Substitutions in an antibody Fv against a DUF3024 protein

A tryptophan, the last residue but one in the target chain, marked the binding site on this DUF3024 domain-containing protein from an unclassified Parcubacteria bacterium. All structures were computed, and each effect on binding was a prediction drawn from the modelled interface, with nothing measured.

Target: MDKFIEKIEKKFKVPDRAADKVHMKAEKVHGGYLIYESRLKWDDEKEWIKIEAAKIIFRKNPEKFLIYWKRASGKWEFYAGCRSFASALNIIDKDSHGCFWG

Starting Fv: VH: QVQLVQSGAEVKKPGSSVKVSCKASGGSFSMFAISWVRQAPGQGLEWMGGISPLLGTANYAQKFQGRVTITADESTSTAYMELSSLRSEDTAVYYCARGVPEGYEHTRDHVSSLDIWGQGTTVTVSS VL: QSALTQPASVSASPGQSITISCTGTSSDIGGYDSVSWYQQHPGKAPKLLIFDVSKRPSGVSHRFSGSKSGNTASLTISGLQAEDEADYYCSSKDSNGELVFGTGTKVTVL

Predicted complex (target, then binder):
Amino acid sequence: MDKFIEKIEKKFKVPDRAADKVHMKAEKVHGGYLIYESRLKWDDEKEWIKIEAAKIIFRKNPEKFLIYWKRASGKWEFYAGCRSFASALNIIDKDSHGCFWG
Amino acid sequence: QVQLVQSGAEVKKPGSSVKVSCKASGGSFSMFAISWVRQAPGQGLEWMGGISPLLGTANYAQKFQGRVTITADESTSTAYMELSSLRSEDTAVYYCARGVPEGYEHTRDHVSSLDIWGQGTTVTVSS
Amino acid sequence: QSALTQPASVSASPGQSITISCTGTSSDIGGYDSVSWYQQHPGKAPKLLIFDVSKRPSGVSHRFSGSKSGNTASLTISGLQAEDEADYYCSSKDSNGELVFGTGTKVTVL
């Protein structure tokens, strides 16, 4: 298992009582990682759907972690940069401006 | 089909508290946030706050911070809004509401478009 | 943040088109793609017409369309009908993580 995927999935782990209906997941993308919610479709609870939340892109010289959020149009927009992967996860988790989880 | 059914009308004296319930049926309760919106007579809509039943976390509009408490009970599929220190200007219809977007609302979202609305609960505050 | 600004009233004859404006700031309408529009008939709960600026829920007439430019969102009702006479509210997410409603617009069908 990819170490960054493990960190993301641990950071956003849902309570056990909900794990049969929703998971927070990550996948590797070009230059970084996509963070998304995988959940049962609300109205029938039979179909699993993927809802993208955030993207973290790695940069070098200097080392930076660029955070993107998804607009309703489907466009990825830059949110902020930070100096550590852990800080990027904290920013996404806090969601101070309501961008990533809704 | 999801429905939100609210508790009945209340008449309250200034300085007291009111607790309005909102029972969900016909769908998953824990997956989506429940918002509370009020409307004073002849006035517009005002968001009071919301709760994520999955996370158990509530967010409150700054105007109501300290007077409003929003809770949820997953075992009964019921959300609650309690407003304390009531004043005459709190006379309003109180709605609970939630989003049922076409597959795209996050379970952590406490603020969203509101597709499913309860019938409203009239709260009258008079001396 | 204060309520989003809407005109108090708009009127037109059946068959005409009207546009309702909803003006906020860069901290709400301008900063997010979360504009919703609600229709409310007297004594009834609001009904969602438009979400995410321009999307219609299933079952909402194509006569309703939404858009935004900068800090102003717009709802257009084409082919105005008697049952469109109602109050209309916009809403948007803001940078405080709150949902902000507009001041409301009464639509009268002449």

Numbering ran sequentially along each chain. Binder residues are marked VH or VL, and unmarked residues are the target's. The starting CDR-H3 lay against that tryptophan, Trp101, and strand residues Glu37 and Ile51. Each step was compared with the current lead, initially the starting Fv.

Step 1. VH Gly27Ala and VL Tyr32His changed both CDR1 loops. The glycine had grazed Trp42, while the tyrosine had rested on His97 and hydrogen-bonded to its backbone. I'd call the pair neutral for predicted binding, and the lead stood. The alanine made no lasting contact and the histidine only brushed Arg71, His97 and Gly98, so the tyrosine's hydrogen bond seemed dispensable.

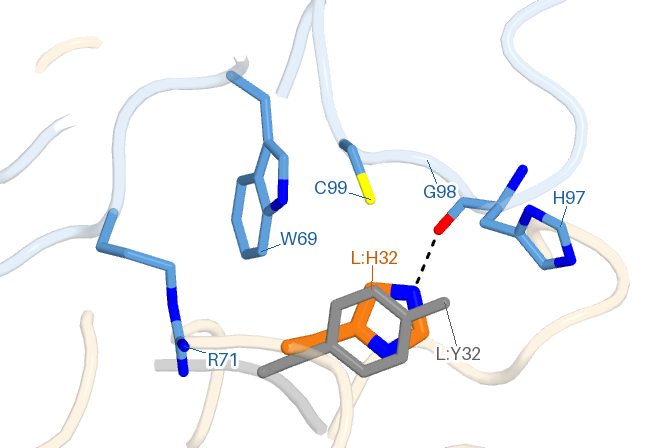
VL Tyr32His near Arg71, His97 and Gly98, with the old side chain gray, the new one orange and target residues blue. Each close-up shows one of several predicted models, with close polar atoms joined by dashes; some don't hold up in repeat predictions, and the text doesn't count them.

Step 2. VH Glu105Arg replaced a CDR-H3 residue whose backbone had hydrogen-bonded to Arg39. The predicted binding call was a large loss. The variant could not be placed reliably on the target. A backbone bond should survive most substitutions, so the contacts did not explain this.

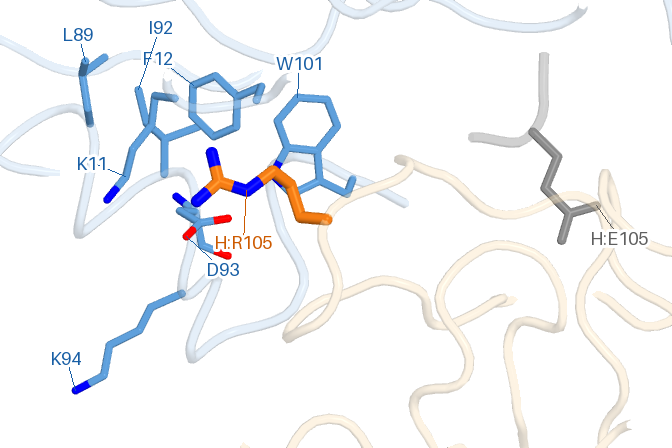
VH Glu105Arg laid onto the earlier pose, with Phe12, Asp93 and Trp101.

Step 3. VL Lys93Asp altered a CDR-L3 lysine that had lain against Gly98 and hydrogen-bonded to the backbones of Gly98 and Gly102. Modelled engagement fell far below the current lead's, and no dependable pose emerged. Aspartate, short and negative, probably could not replace an amine donating hydrogen bonds to backbone oxygens.

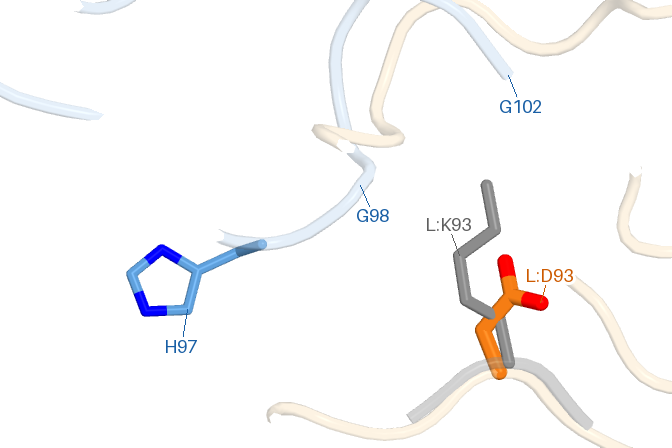
VL Lys93Asp laid onto the earlier pose, beside His97, Gly98 and Gly102.

Step 4. VH Phe32Gly and VL Tyr32Ala removed CDR1 rings that had touched Arg39 and Trp42 (from VH) and His97 (from VL). I'd call the pair a predicted loser. The pose shifted, and the small replacements merely skimmed Trp42 and Arg71. Lost aromatic packing was the likely cause, though neither substitution could be blamed alone.

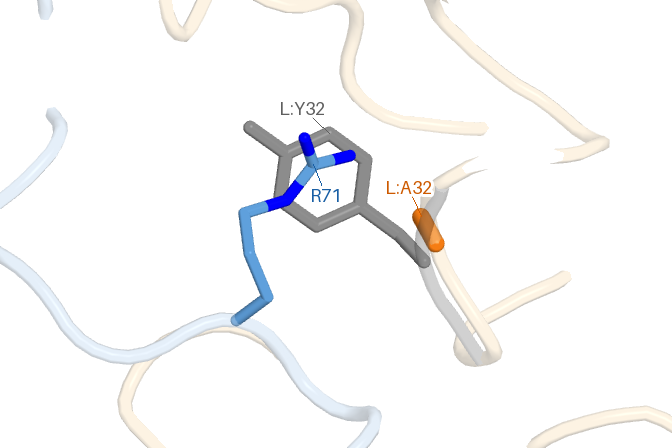
VL Tyr32Ala near Arg71, with the old binder laid onto the new pose.

Step 5. VH Thr107Arg changed a CDR-H3 threonine that had packed against Glu37 and hydrogen-bonded to it through both backbone and side chain. The computed binding call was a loss. Arginine reached Trp101 and formed a salt bridge with Asp93, but the Glu37 bonds vanished and the pose moved. It was probably too long to sit against the strand.

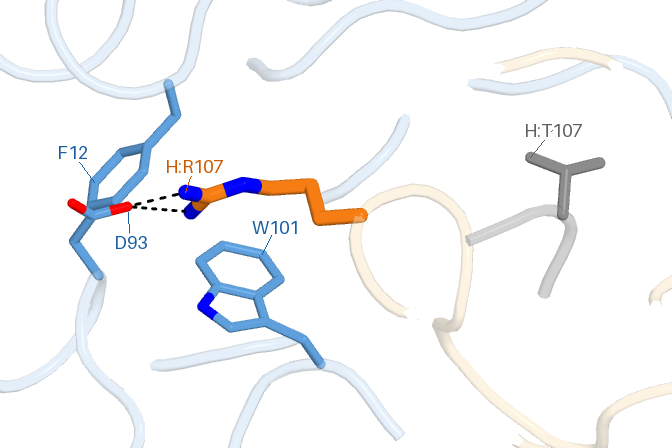
VH Thr107Arg with Phe12, Asp93 and Trp101, the old binder laid onto the new pose.

Step 6. VH Leu54Glu in CDR-H2 came with VH Gly103Phe in CDR-H3. The leucine had covered Ala18 and Val22, its backbone bonded to Arg17, and the glycine had scarcely reached Arg39. Predicted engagement was sharply reduced, with the pose left uncertain. A charge on a nonpolar patch or a ring crowding the loop could each have been responsible.

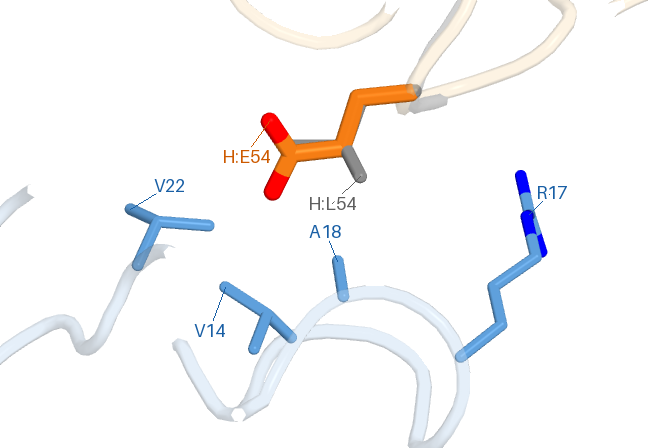
VH Leu54Glu laid onto the earlier pose, near Arg17, Ala18 and Val22.

Step 7. VH Arg98Asn and VH Thr107's neighbouring substitution, VH His106Leu, both lay in CDR-H3. The arginine had leaned on Trp42. The histidine had packed against Ile51, Ala53 and Trp101, with hydrogen bonds to Glu37 and the Glu52 and Phe100 backbones. I'd call the pair neutral for modelled binding, so it was not kept. The asparagine stayed clear of the target, while leucine nestled against Glu37, Ile51 and Trp101. That packing and new backbone bonds elsewhere, to Arg17 and Arg39, may have offset the losses.

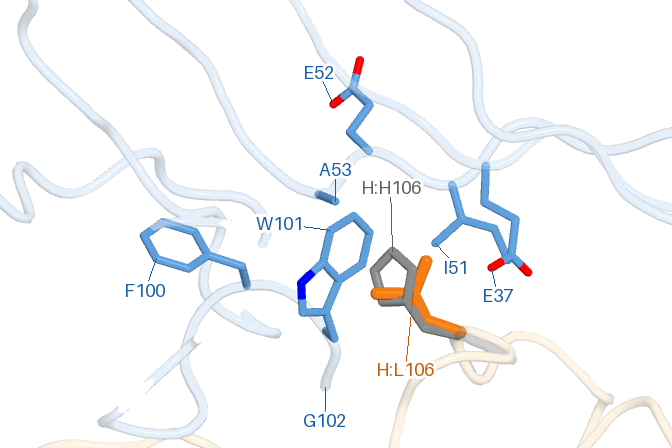
VH His106Leu among Glu37, Ile51 and Trp101.

Step 8. VH Arg108Glu reversed a CDR-H3 charge. The arginine had lain across Met24 and Trp101, holding Asp93 by a salt bridge and a bond to its backbone. The predicted binding call was a large loss, with no trustworthy pose. Glutamate would presumably repel Asp93 and cover less of the tryptophan.

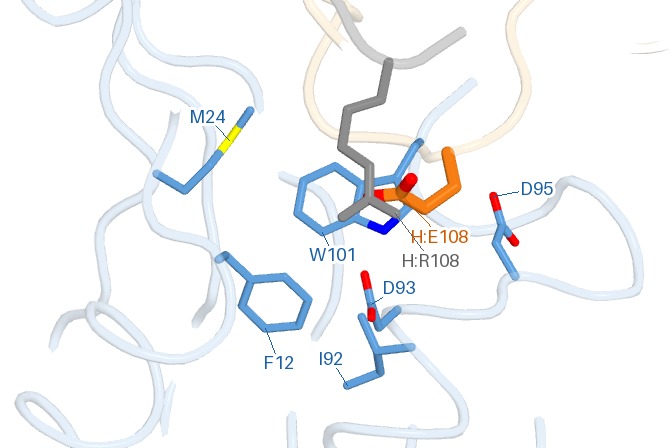
VH Arg108Glu laid onto the earlier pose, with Met24, Asp93 and Trp101.

Step 9. VH Ser28Asp replaced a CDR-H1 serine that had hydrogen-bonded to Glu45. Computed engagement was reduced relative to the current lead. Aspartate paired with Lys21 instead, and VH Val2 left Trp42. The new salt bridge apparently did not repay swapping a hydrogen-bond donor for an acid near Glu45.

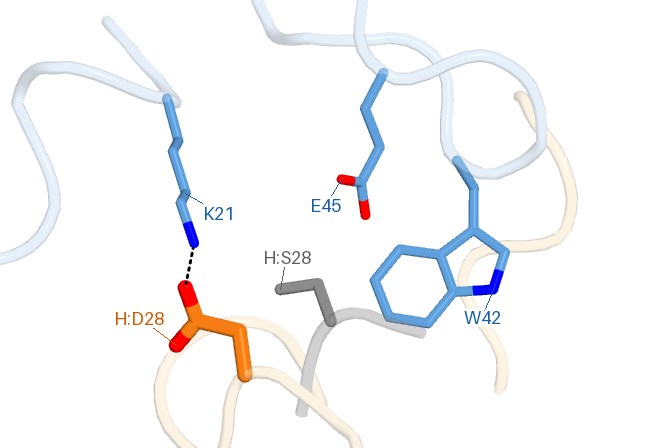
VH Ser28Asp with Lys21, Trp42 and Glu45.

Step 10. VH Thr107Tyr returned to the threonine bonded to Glu37. I'd call it a loser for predicted binding. Tyrosine kept the backbone bond and spread over Val14, Val22 and Met24, but VH Arg108 lost Met24 and VH Asp109 lost its backbone bond to Trp101. The ring seemed to gain its contacts at its neighbours' expense.

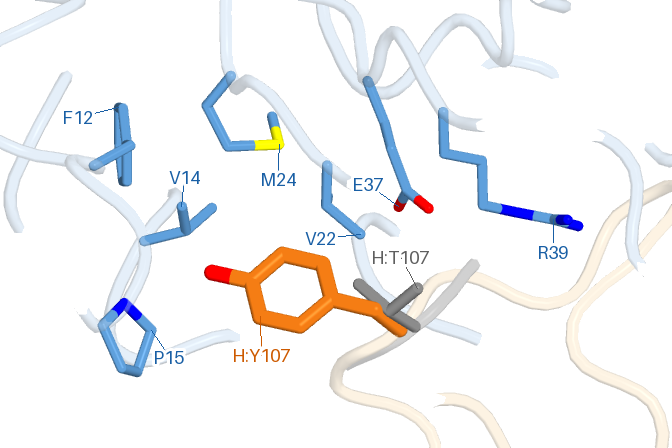
VH Thr107Tyr near Val14, Val22, Met24 and Glu37.

Step 11. VH Tyr104Glu and VH Thr107Val changed a CDR-H3 tyrosine that had only grazed Arg39 and Ile51, and the same Glu37-bound threonine. The modelled binding call was a gain, and the pair entered the current lead. Glutamate packed against Ile51, while valine kept the Glu37 backbone bond and added Val22. A nonpolar side chain of threonine's size plausibly suited that spot, although the two effects were not separated.

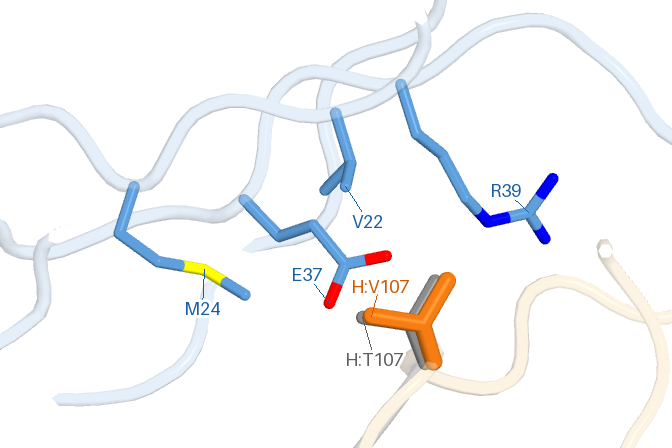
VH Thr107Val with Val22, Met24 and Glu37.

Step 12. VH Asp109Glu lengthened a CDR-H3 acid resting against Gly102. Predicted engagement was comparable to the current lead's, which was retained. Glutamate made the same contact, suggesting room for either length.

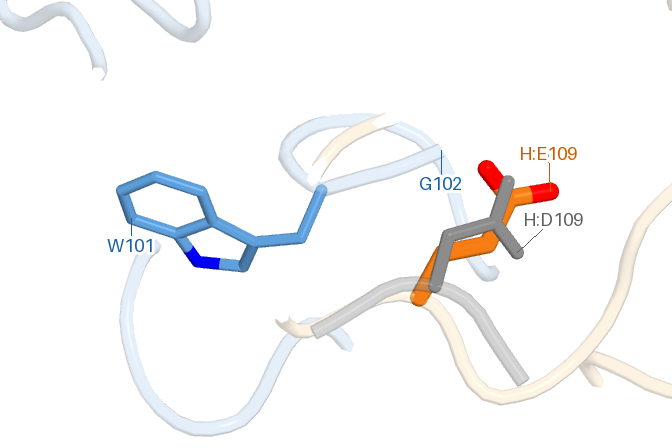
VH Asp109Glu beside Trp101 and Gly102.

Step 13. VH His106Thr shortened the residue that had packed among Glu37, Ile51, Ala53 and Trp101 while bonding to Glu37, Glu52 and Phe100. I'd call it a predicted winner, and it was carried forward. Threonine gave up those bonds and Ala53, but hydrogen-bonded to the Trp101 backbone through both its own backbone and its hydroxyl. The smaller side chain probably let the loop settle closer to the target's tail.

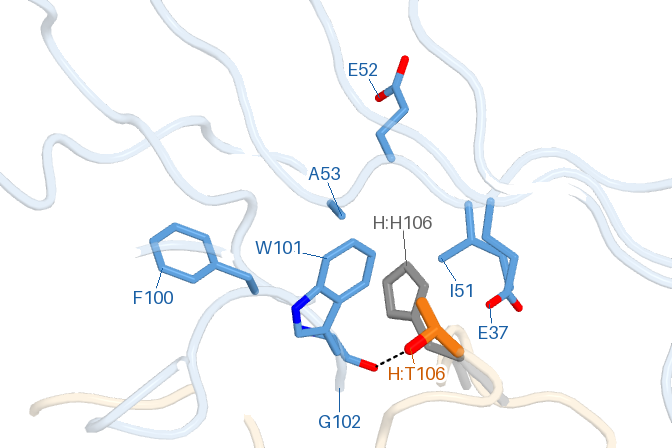
VH His106Thr with Glu37, Ile51, Phe100 and Trp101.

Step 14. VH Glu105Lys came with VL Gly97Pro. The glutamate's backbone had bonded to Arg39, and the CDR-L3 glycine had brushed Ser96, His97 and Gly98. The computed binding call was a gain, and both joined the lead. Lysine preserved the Arg39 bond, while proline packed against His97 and Gly98 and may have stiffened its loop. Neither was tested alone, but positive charge by itself now seemed an unlikely explanation for step 2.

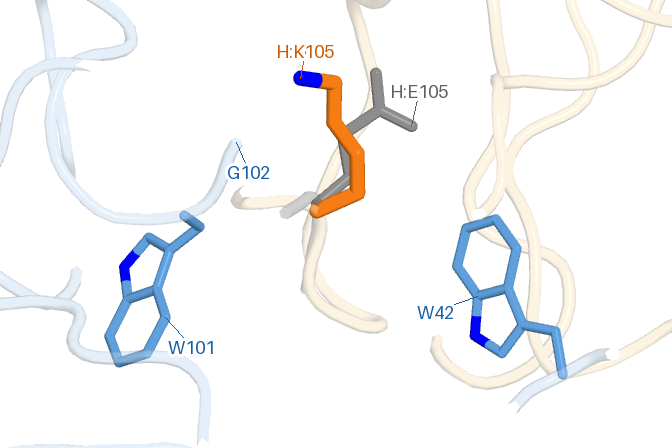
VH Glu105Lys with Trp42, Trp101 and Gly102.

Step 15. VH Thr106Leu and VL Asp33Ser replaced the threonine bonded to Trp101 and a CDR-L1 aspartate salt-bridged to Arg71. Modelled engagement dropped far below the current lead's. Leucine left Ile51 and Trp101 for Arg39 and a backbone bond to Glu37, and serine found no stable partner. Leucine had been tolerated in step 7, so the lost salt bridge or the remodelled loop probably contributed.

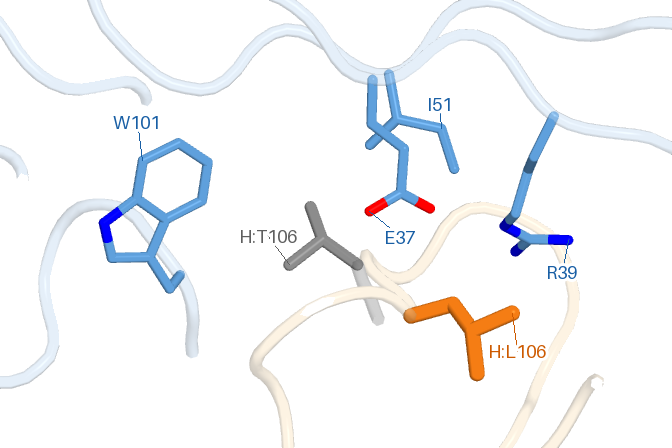
VH Thr106Leu with Glu37, Arg39, Ile51 and Trp101.

Step 16. VH Thr106Met and VL Asp52Phe changed that threonine again, along with a CDR-L2 aspartate touching Ala72. I'd call the pair a heavy loser for predicted binding. Methionine packed against Glu37, Ile51, Ala53 and Trp101 without the hydrogen bonds, and phenylalanine made no persistent contact. The missing Trp101 bonds may have mattered, but the blame could not be divided.

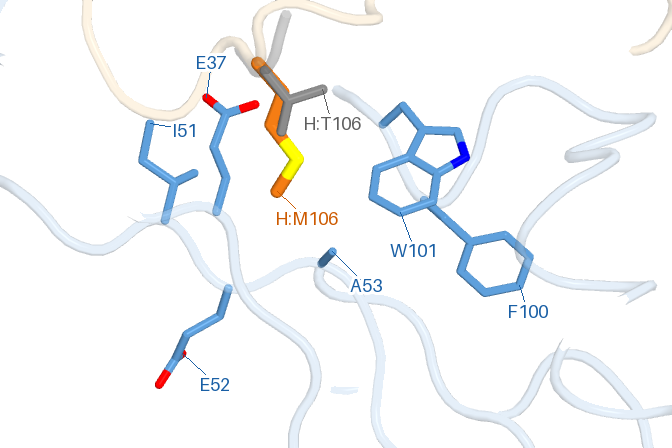
VH Thr106Met among Glu37, Ile51, Ala53 and Trp101.

Step 17. VH Glu104Gly removed a side chain that by then only skimmed Ile51. The predicted binding call was no change, and the lead stood. Glycine lightly touched Ile51, Trp101 and Gly102. The glutamate thus seemed to add little, hinting that step 11 owed more to the valine or to removing the tyrosine.

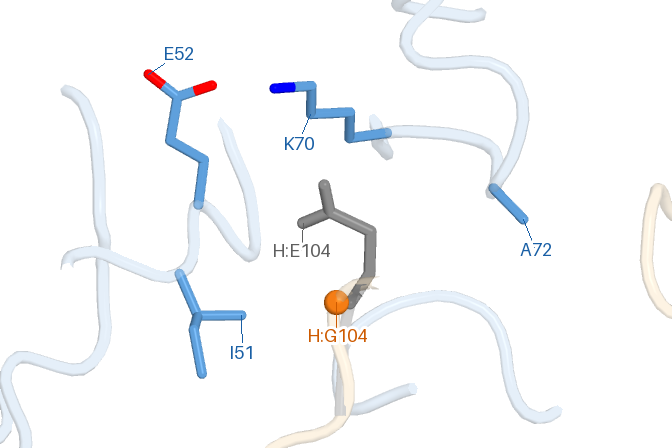
VH Glu104Gly with Ile51, Glu52, Lys70 and Ala72.

The best design was the lead from step 14, carrying VH Tyr104Glu, Glu105Lys, His106Thr and Thr107Val, plus VL Gly97Pro. Its interface was confidently modelled, and its predicted binding was far better than the starting Fv's.

Final Fv: VH: QVQLVQSGAEVKKPGSSVKVSCKASGGSFSMFAISWVRQAPGQGLEWMGGISPLLGTANYAQKFQGRVTITADESTSTAYMELSSLRSEDTAVYYCARGVPEGEKTVRDHVSSLDIWGQGTTVTVSS VL: QSALTQPASVSASPGQSITISCTGTSSDIGGYDSVSWYQQHPGKAPKLLIFDVSKRPSGVSHRFSGSKSGNTASLTISGLQAEDEADYYCSSKDSNPELVFGTGTKVTVL

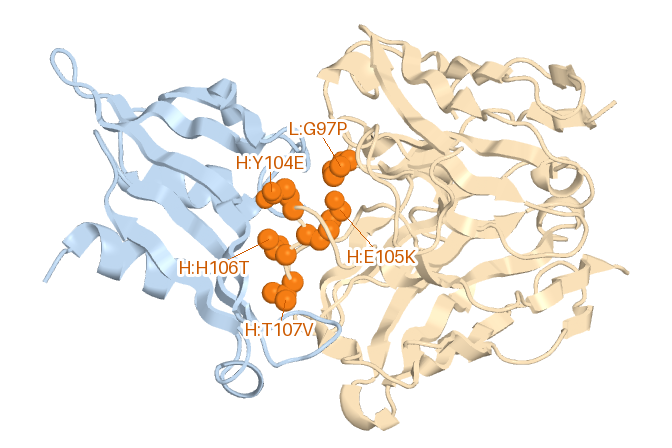
The final complex, target pale blue and binder pale orange, with side chains that differ from the start as orange spheres.

The predictions favored a CDR-H3 fitted closely around Trp101: a small hydroxyl residue at VH 106 to bond with its backbone, a compact branched residue at VH 107 against Val22 and Glu37, and arginine at VH 108 for Asp93. They also favored lysine at VL 93 for the glycine backbones of the target's tail, and serine at VH 28 for Glu45. Paired substitutions gave weaker support to leucine at VH 54, phenylalanine at VH 32, aspartate at VL 33 and proline at VL 97. VH 104 and VH 109 tolerated some variation. The changes to avoid, by these predictions, were acids at VH 28, VH 108 or VL 93, bulky residues at VH 107, and arginine at VH 105.